Designing a minibinder for a GIY-YIG domain-containing protein from Nitrosotalea

Target sequence: MSYSDWMPFNKENIGKVPIKAGVYFLGSEHETTYIGASNNIHERLEEHMNSTDVCIKGTVSFCYHETLFPEAEEEKQLTAFQYEHGRLPKCNKSK

Starting binder sequence: MKLTEEELEELIYEDAIQYLFEINGLDIDDEEDREFFLKLAEEYLETGDYSAFMRELRERKEQ

Computed backbone of the complex, before any changes:
Amino acid sequence: MSYSDWMPFNKENIGKVPIKAGVYFLGSEHETTYIGASNNIHERLEEHMNSTDVCIKGTVSFCYHETLFPEAEEEKQLTAFQYEHGRLPKCNKSK
Amino acid sequence: MKLTEEELEELIYEDAIQYLFEINGLDIDDEEDREFFLKLAEEYLETGDYSAFMRELRERKEQ
């Protein structure tokens, strides 16, 4: 199943996201800034909308993909991003 | 969660599943590998235990 189109990161569009397992991408004007997975992507995106994290607060767009295997899809996407860019997305900072 | 046989067969063509076949050395065209994977996948969908799922996939590869 394909990923959704990128859409503006706002309450209206998050309200359209299904209460389902999947992965999502958060983006700034220039790049994907966060890749995450959840058993409830609707709830998780609402949490990011209300985040106080300075990095996440810079989000202007997002897309998502429903999958019964969110952890595997997240691993796949983070691995591909790291191969392409040589780093994790900036908001997926390592500690 | 129980899936129909058709749903199970369609599951294999999801990108995440093909990724799991690839990293664990399973052949998506091999009926034994598909049956093995789907049995573990159903357990994962019922339990939500990704660590156990991945451990069992790796253990088959090591045999």

The site is a target loop, T67 to F69, and the following helix, which presents A72 among the charged E71, E73, E75 and K76. The four-helix binder has 63 residues, so higher numbers always belong to the target. All structures and binding effects here are model predictions, not experimental findings. Each step is compared with the parent sequence, the best design so far.

1. Would E14->D/I17->A make a stronger or a weaker candidate? Stronger, the prediction suggests, and it becomes the parent sequence. Loop residue E14 only grazes target M1 and H65, whereas the shorter D14 hydrogen-bonds to T67 and the L68 backbone and rests against F69. In helix 2, A17 keeps isoleucine's contact with F69, which A16, L20 and F37 now also reach. Smaller side chains may allow a closer fit, though their contributions cannot be separated.

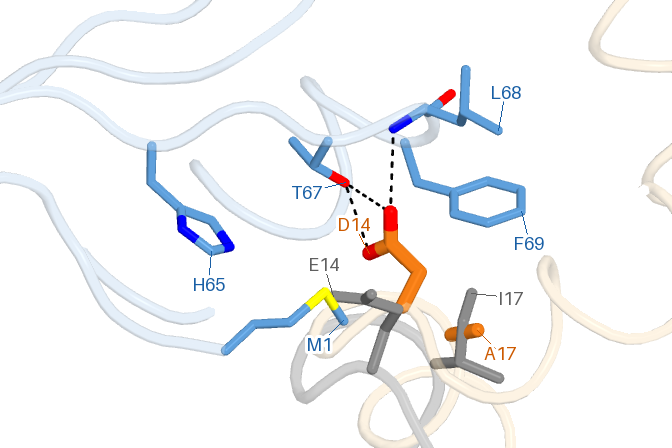
E14->D/I17->A beside target M1, H65 and T67 to F69, with old side chains gray, new ones orange and target residues blue. The close-ups each come from a single predicted structure, whose polar contacts are dashed; only those that persist from model to model count as bonds in the text.

2. True or false: Y19->W/Y44->R/Y50->F weakens predicted binding. True, and greatly; no reliable bound structure emerges. In the parent sequence, Y19 (helix 2) and Y50 (helix 4) hydrogen-bond to E75, and Y44 (helix 3) to E71. Removing all these hydroxyls from an acidic surface is a plausible cause.

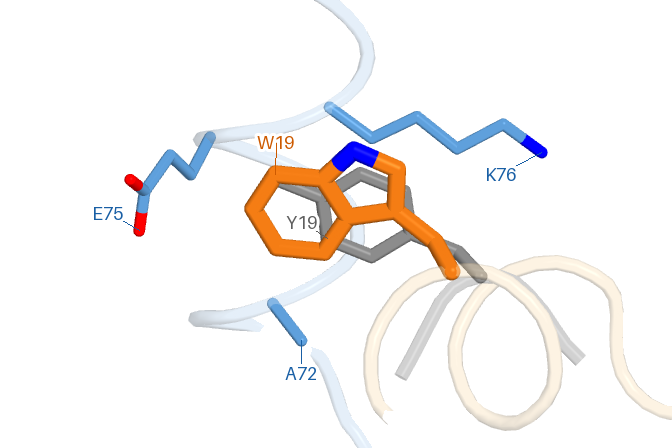
Y19->W beside target A72, E75 and K76.

3. What's the binding verdict on I12->L? Indifferent: no real change is predicted, and the parent sequence stays. Neither isomer makes lasting contact with the target from this helix 1 position.

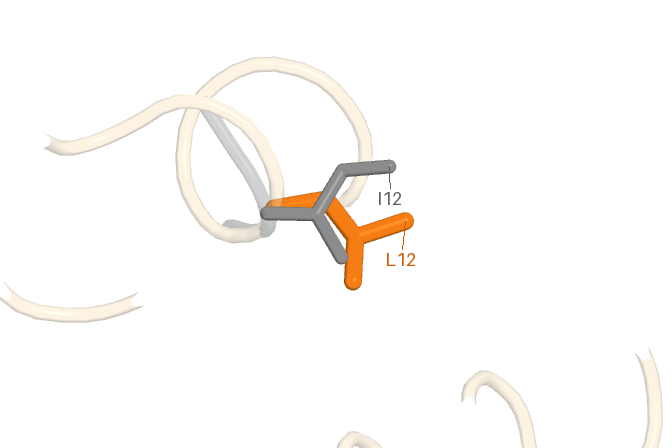
I12->L, with no target residue near enough to draw.

4. What's the likely effect of I12->L/F53->M/M54->K? Likely a gain in binding, and all three substitutions carry forward. In helix 4, M53 takes over phenylalanine's contact with F69, while K54 forms a salt bridge with E75, which methionine hardly reached. Since I12->L alone is neutral, the gain probably comes from helix 4, perhaps from the charge pairing.

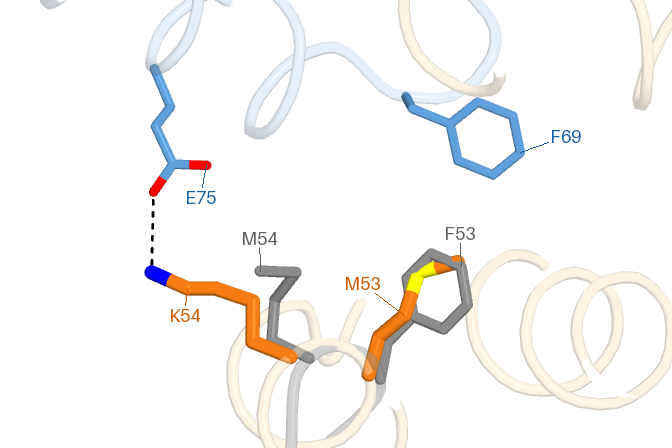
F53->M/M54->K beside target F69 and E75.

5. Would A41->I/Y44->R bind more strongly or more weakly? Much more weakly, by prediction, with no dependable placement on the target. In the parent sequence, both helix 3 residues lie against F69. Isoleucine may crowd that ring, and arginine, although opposite in charge to E71, may replace tyrosine's aromatic packing poorly.

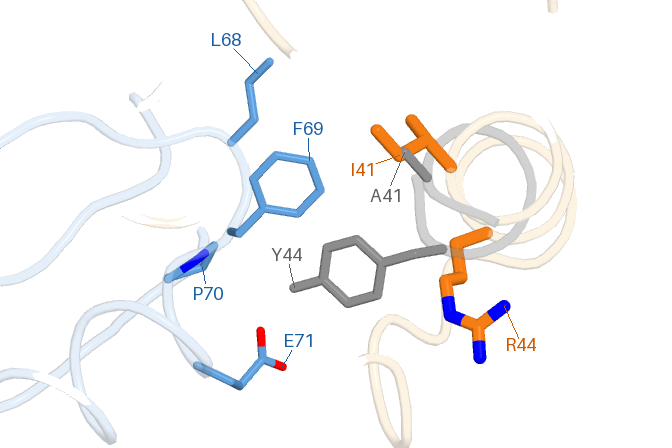
A41->I/Y44->R, overlaid on the parent's pose, beside target L68 to E71.

6. True or false: L45->R/G48->A/Y50->K improves predicted binding. False; it becomes far weaker, and the binding arrangement is uncertain. L45 in helix 3 and G48 in the next loop only brush L68 and E71, respectively. Y50 covers E71 and A72 and bonds to E75, so its loss is the leading suspect, though the loop may also need glycine's flexibility.

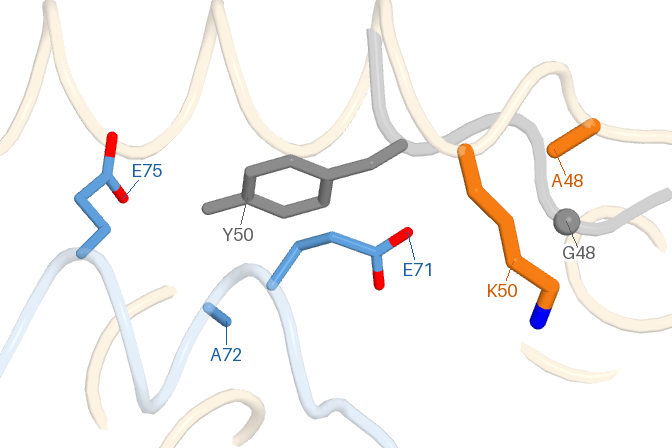
G48->A/Y50->K, overlaid on the parent's pose, beside target E71, A72 and E75.

7. What's the verdict on E10->V/L11->Y/D14->L? Strongly unfavorable for predicted binding. In helix 1, V10 loses glutamate's faint contact with L68, while Y11 keeps leucine's contacts with L68 and F69 and adds target M1. The likelier problem is L14, whose side chain cannot hydrogen-bond and leaves the target loop. A17 and M53 also lose F69.

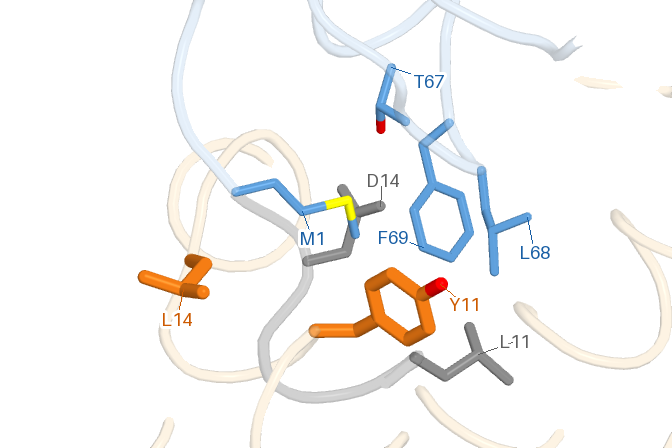
L11->Y/D14->L beside target M1 and T67 to F69.

8. What's the likely effect of D14->E/R55->K? Likely a loss in binding. Position 55, in helix 4, has no stable target contact with either residue. E14 still bonds to T67 but loses the L68 backbone, and A17 slips off F69. The charge is unchanged, so glutamate's extra length probably spoils the fit.

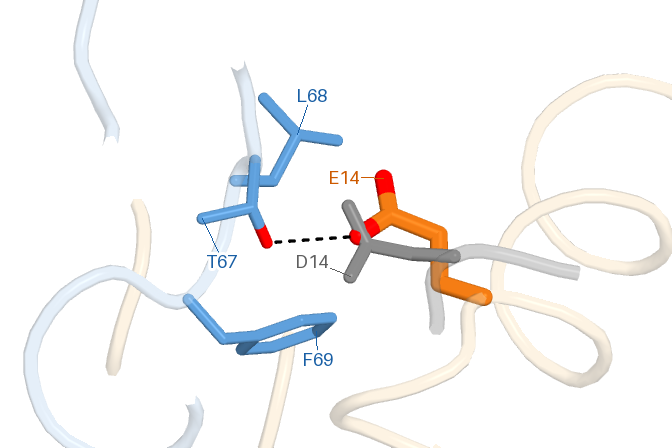
D14->E beside target T67, L68 and F69.

9. Would F37->L/A41->V/G48->A be a stronger or a weaker candidate? Far weaker, it seems, as the model finds no convincing complex. Helix 3 residues F37 and A41 both border F69 in the parent sequence. Shrinking one and enlarging the other may distort that pocket, but the loop substitution could also contribute.

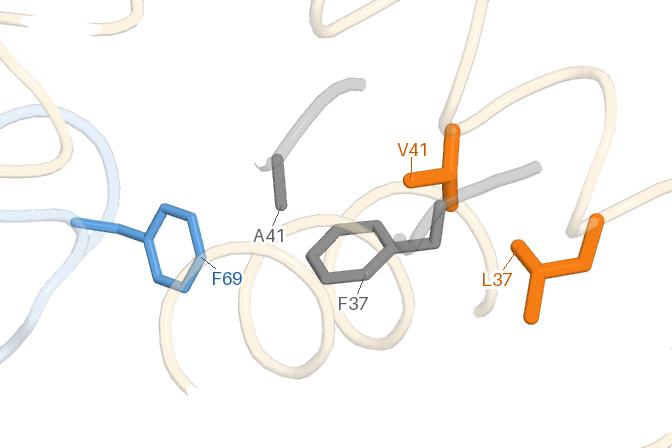
F37->L/A41->V, overlaid on the parent's pose, beside target F69.

10. True or false: L11->Y/D14->I/L45->W weakens predicted binding. True, by a wide margin. W45 gains contact with F69 and a hydrogen bond to the L68 backbone, but Y11 loses F69 and I14 has no lasting hold on the target. As in step 7, a hydrophobic residue seems a poor replacement for D14, although both variants also carry Y11.

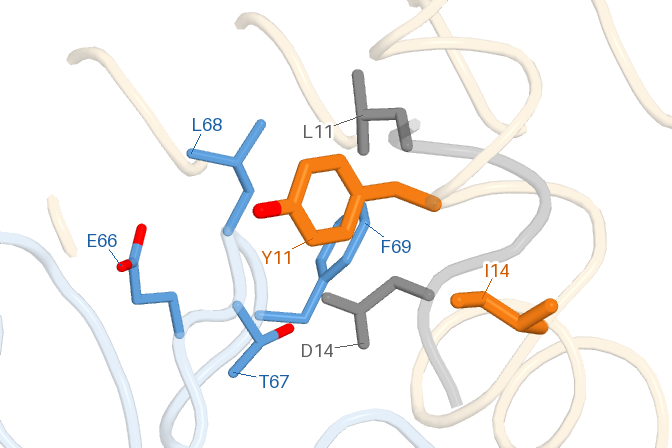
L11->Y/D14->I, with the parent overlaid on the new pose, beside target E66 to F69.

11. What's the verdict on D14->E/M53->F/K54->M? Unfavorable: weaker binding is predicted. E14 again gives up the L68 backbone bond, F53 contacts F69 as methionine does, and M54 cannot keep the E75 salt bridge. Because step 8 also falls short with E14, this result cannot establish the value of K54.

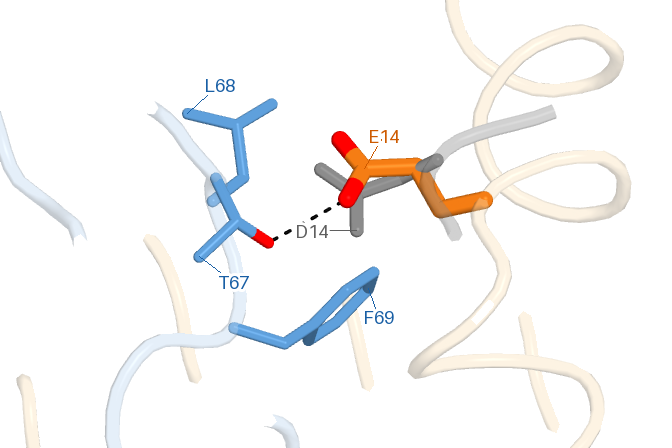
D14->E beside target T67, L68 and F69.

12. What's the likely effect of A16->G? Likely a gain in binding, and this becomes the parent sequence. In helix 2, alanine sits against F69, A72 and E73, which glycine merely skims. D14 gains packing on L68, while D15 comes near the like-charged E73. Removing the methyl may let the binder settle closer, but the contacts do not fully explain the gain.

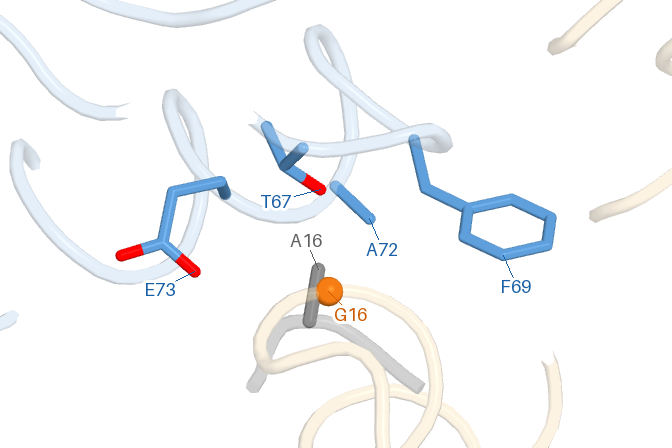
A16->G beside target T67, F69, A72 and E73.

13. Would Y19->E/Y50->F/M53->F bind more strongly or more weakly? Much more weakly, the model suggests. E19 keeps contact with K76 but gives up A72 and E75, and brings negative charge to an acidic helix. F50 still packs but lacks the hydroxyl that bonds to E75, while F53 retains F69. The tyrosine losses probably matter most.

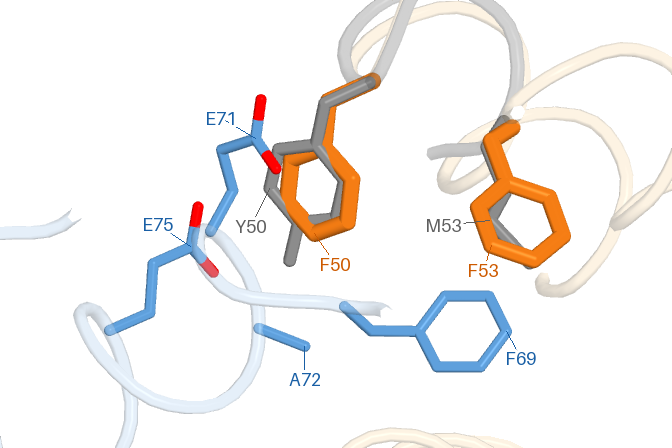
Y50->F/M53->F beside target F69, E71, A72 and E75.

14. True or false: A17->V weakens predicted binding. True, and sharply. Valine still touches F69, but L11 loses L68, and D14 loses its packing on L68 and F69. The branched side chain probably props the surfaces apart, consistent with the gain when isoleucine gives way to alanine in step 1.

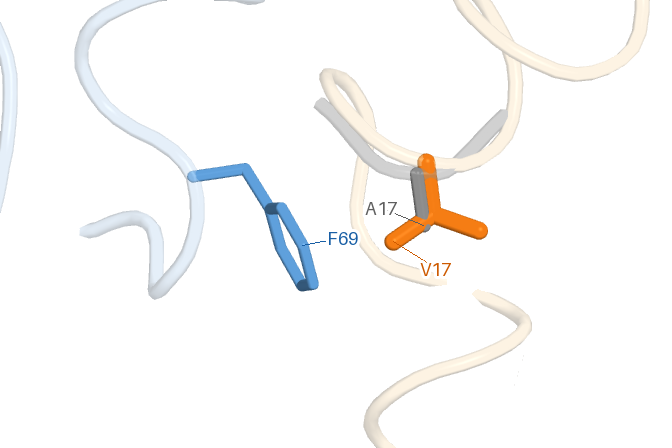
A17->V beside target F69.

15. What's the verdict on L11->I/Y19->F/Y44->D? Very unfavorable, with far weaker binding predicted. I11 and F19 preserve their predecessors' contacts, but D44 lets go of F69 and E71, and may be repelled by the latter. Y50 abandons E71, A72 and E75 for the L68 backbone, and G48 bonds to target N39, suggesting a shifted binder.

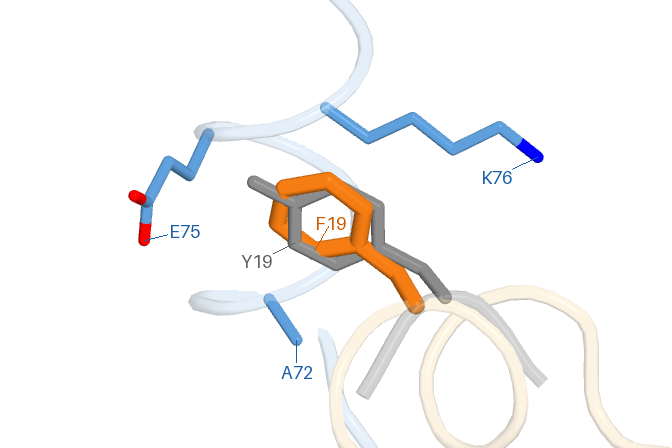
Y19->F beside target A72, E75 and K76.

16. What's the likely effect of L11->F/L20->K/Y50->H? Likely a large loss in binding, with no trustworthy model of the complex. Phenylalanine adds bulk where L11 meets L68 and F69, lysine puts charge where helix 2's L20 meets A72, and histidine has less reach than Y50 toward E75. Any of these could be responsible.

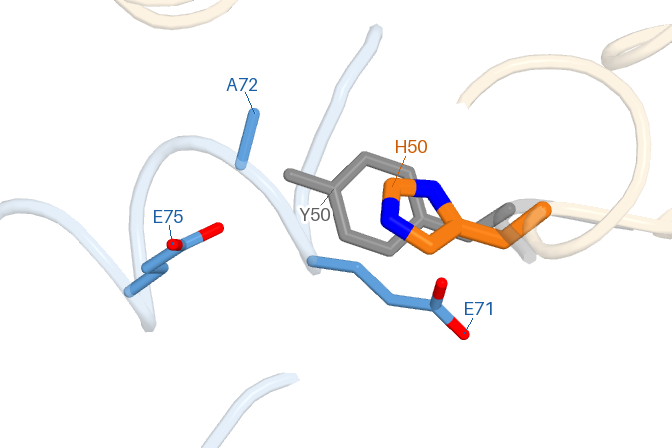
Y50->H beside target E71, A72 and E75.

The best design comes from step 12 and carries I12->L/E14->D/A16->G/I17->A/F53->M/M54->K. It is predicted to bind far better than the starting binder, with a confidently modelled interface.

Final binder sequence: MKLTEEELEELLYDDGAQYLFEINGLDIDDEEDREFFLKLAEEYLETGDYSAMKRELRERKEQ

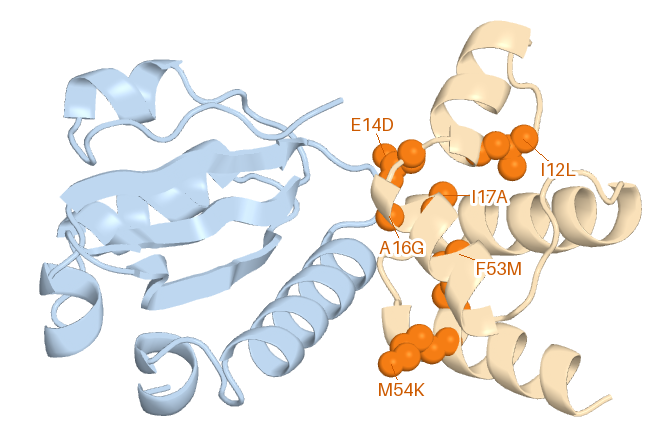
The final complex, with the target pale blue, the binder pale orange and side chains that differ from the start as orange spheres.

The predictions favor a binder that encloses target F69 with L11, A17, F37, A41, Y44 and M53. Small residues suit helix 2, with the clearest evidence for glycine at 16 and alanine at 17. Position 14 favors aspartate, short and polar enough to bond to T67 and the L68 backbone. Along the target helix, the favored design places L20 on A72 and tyrosines at 19, 44 and 50, with Y44 bonding to E71 and both Y50 and K54 engaging E75.

The predictions argue against branching at 17, longer or hydrophobic residues at 14, and, more tentatively, extra bulk at 41. Every variant replacing Y44 or Y50 is predicted to bind far worse, even with a positive residue for this acidic surface, although each also carries other substitutions.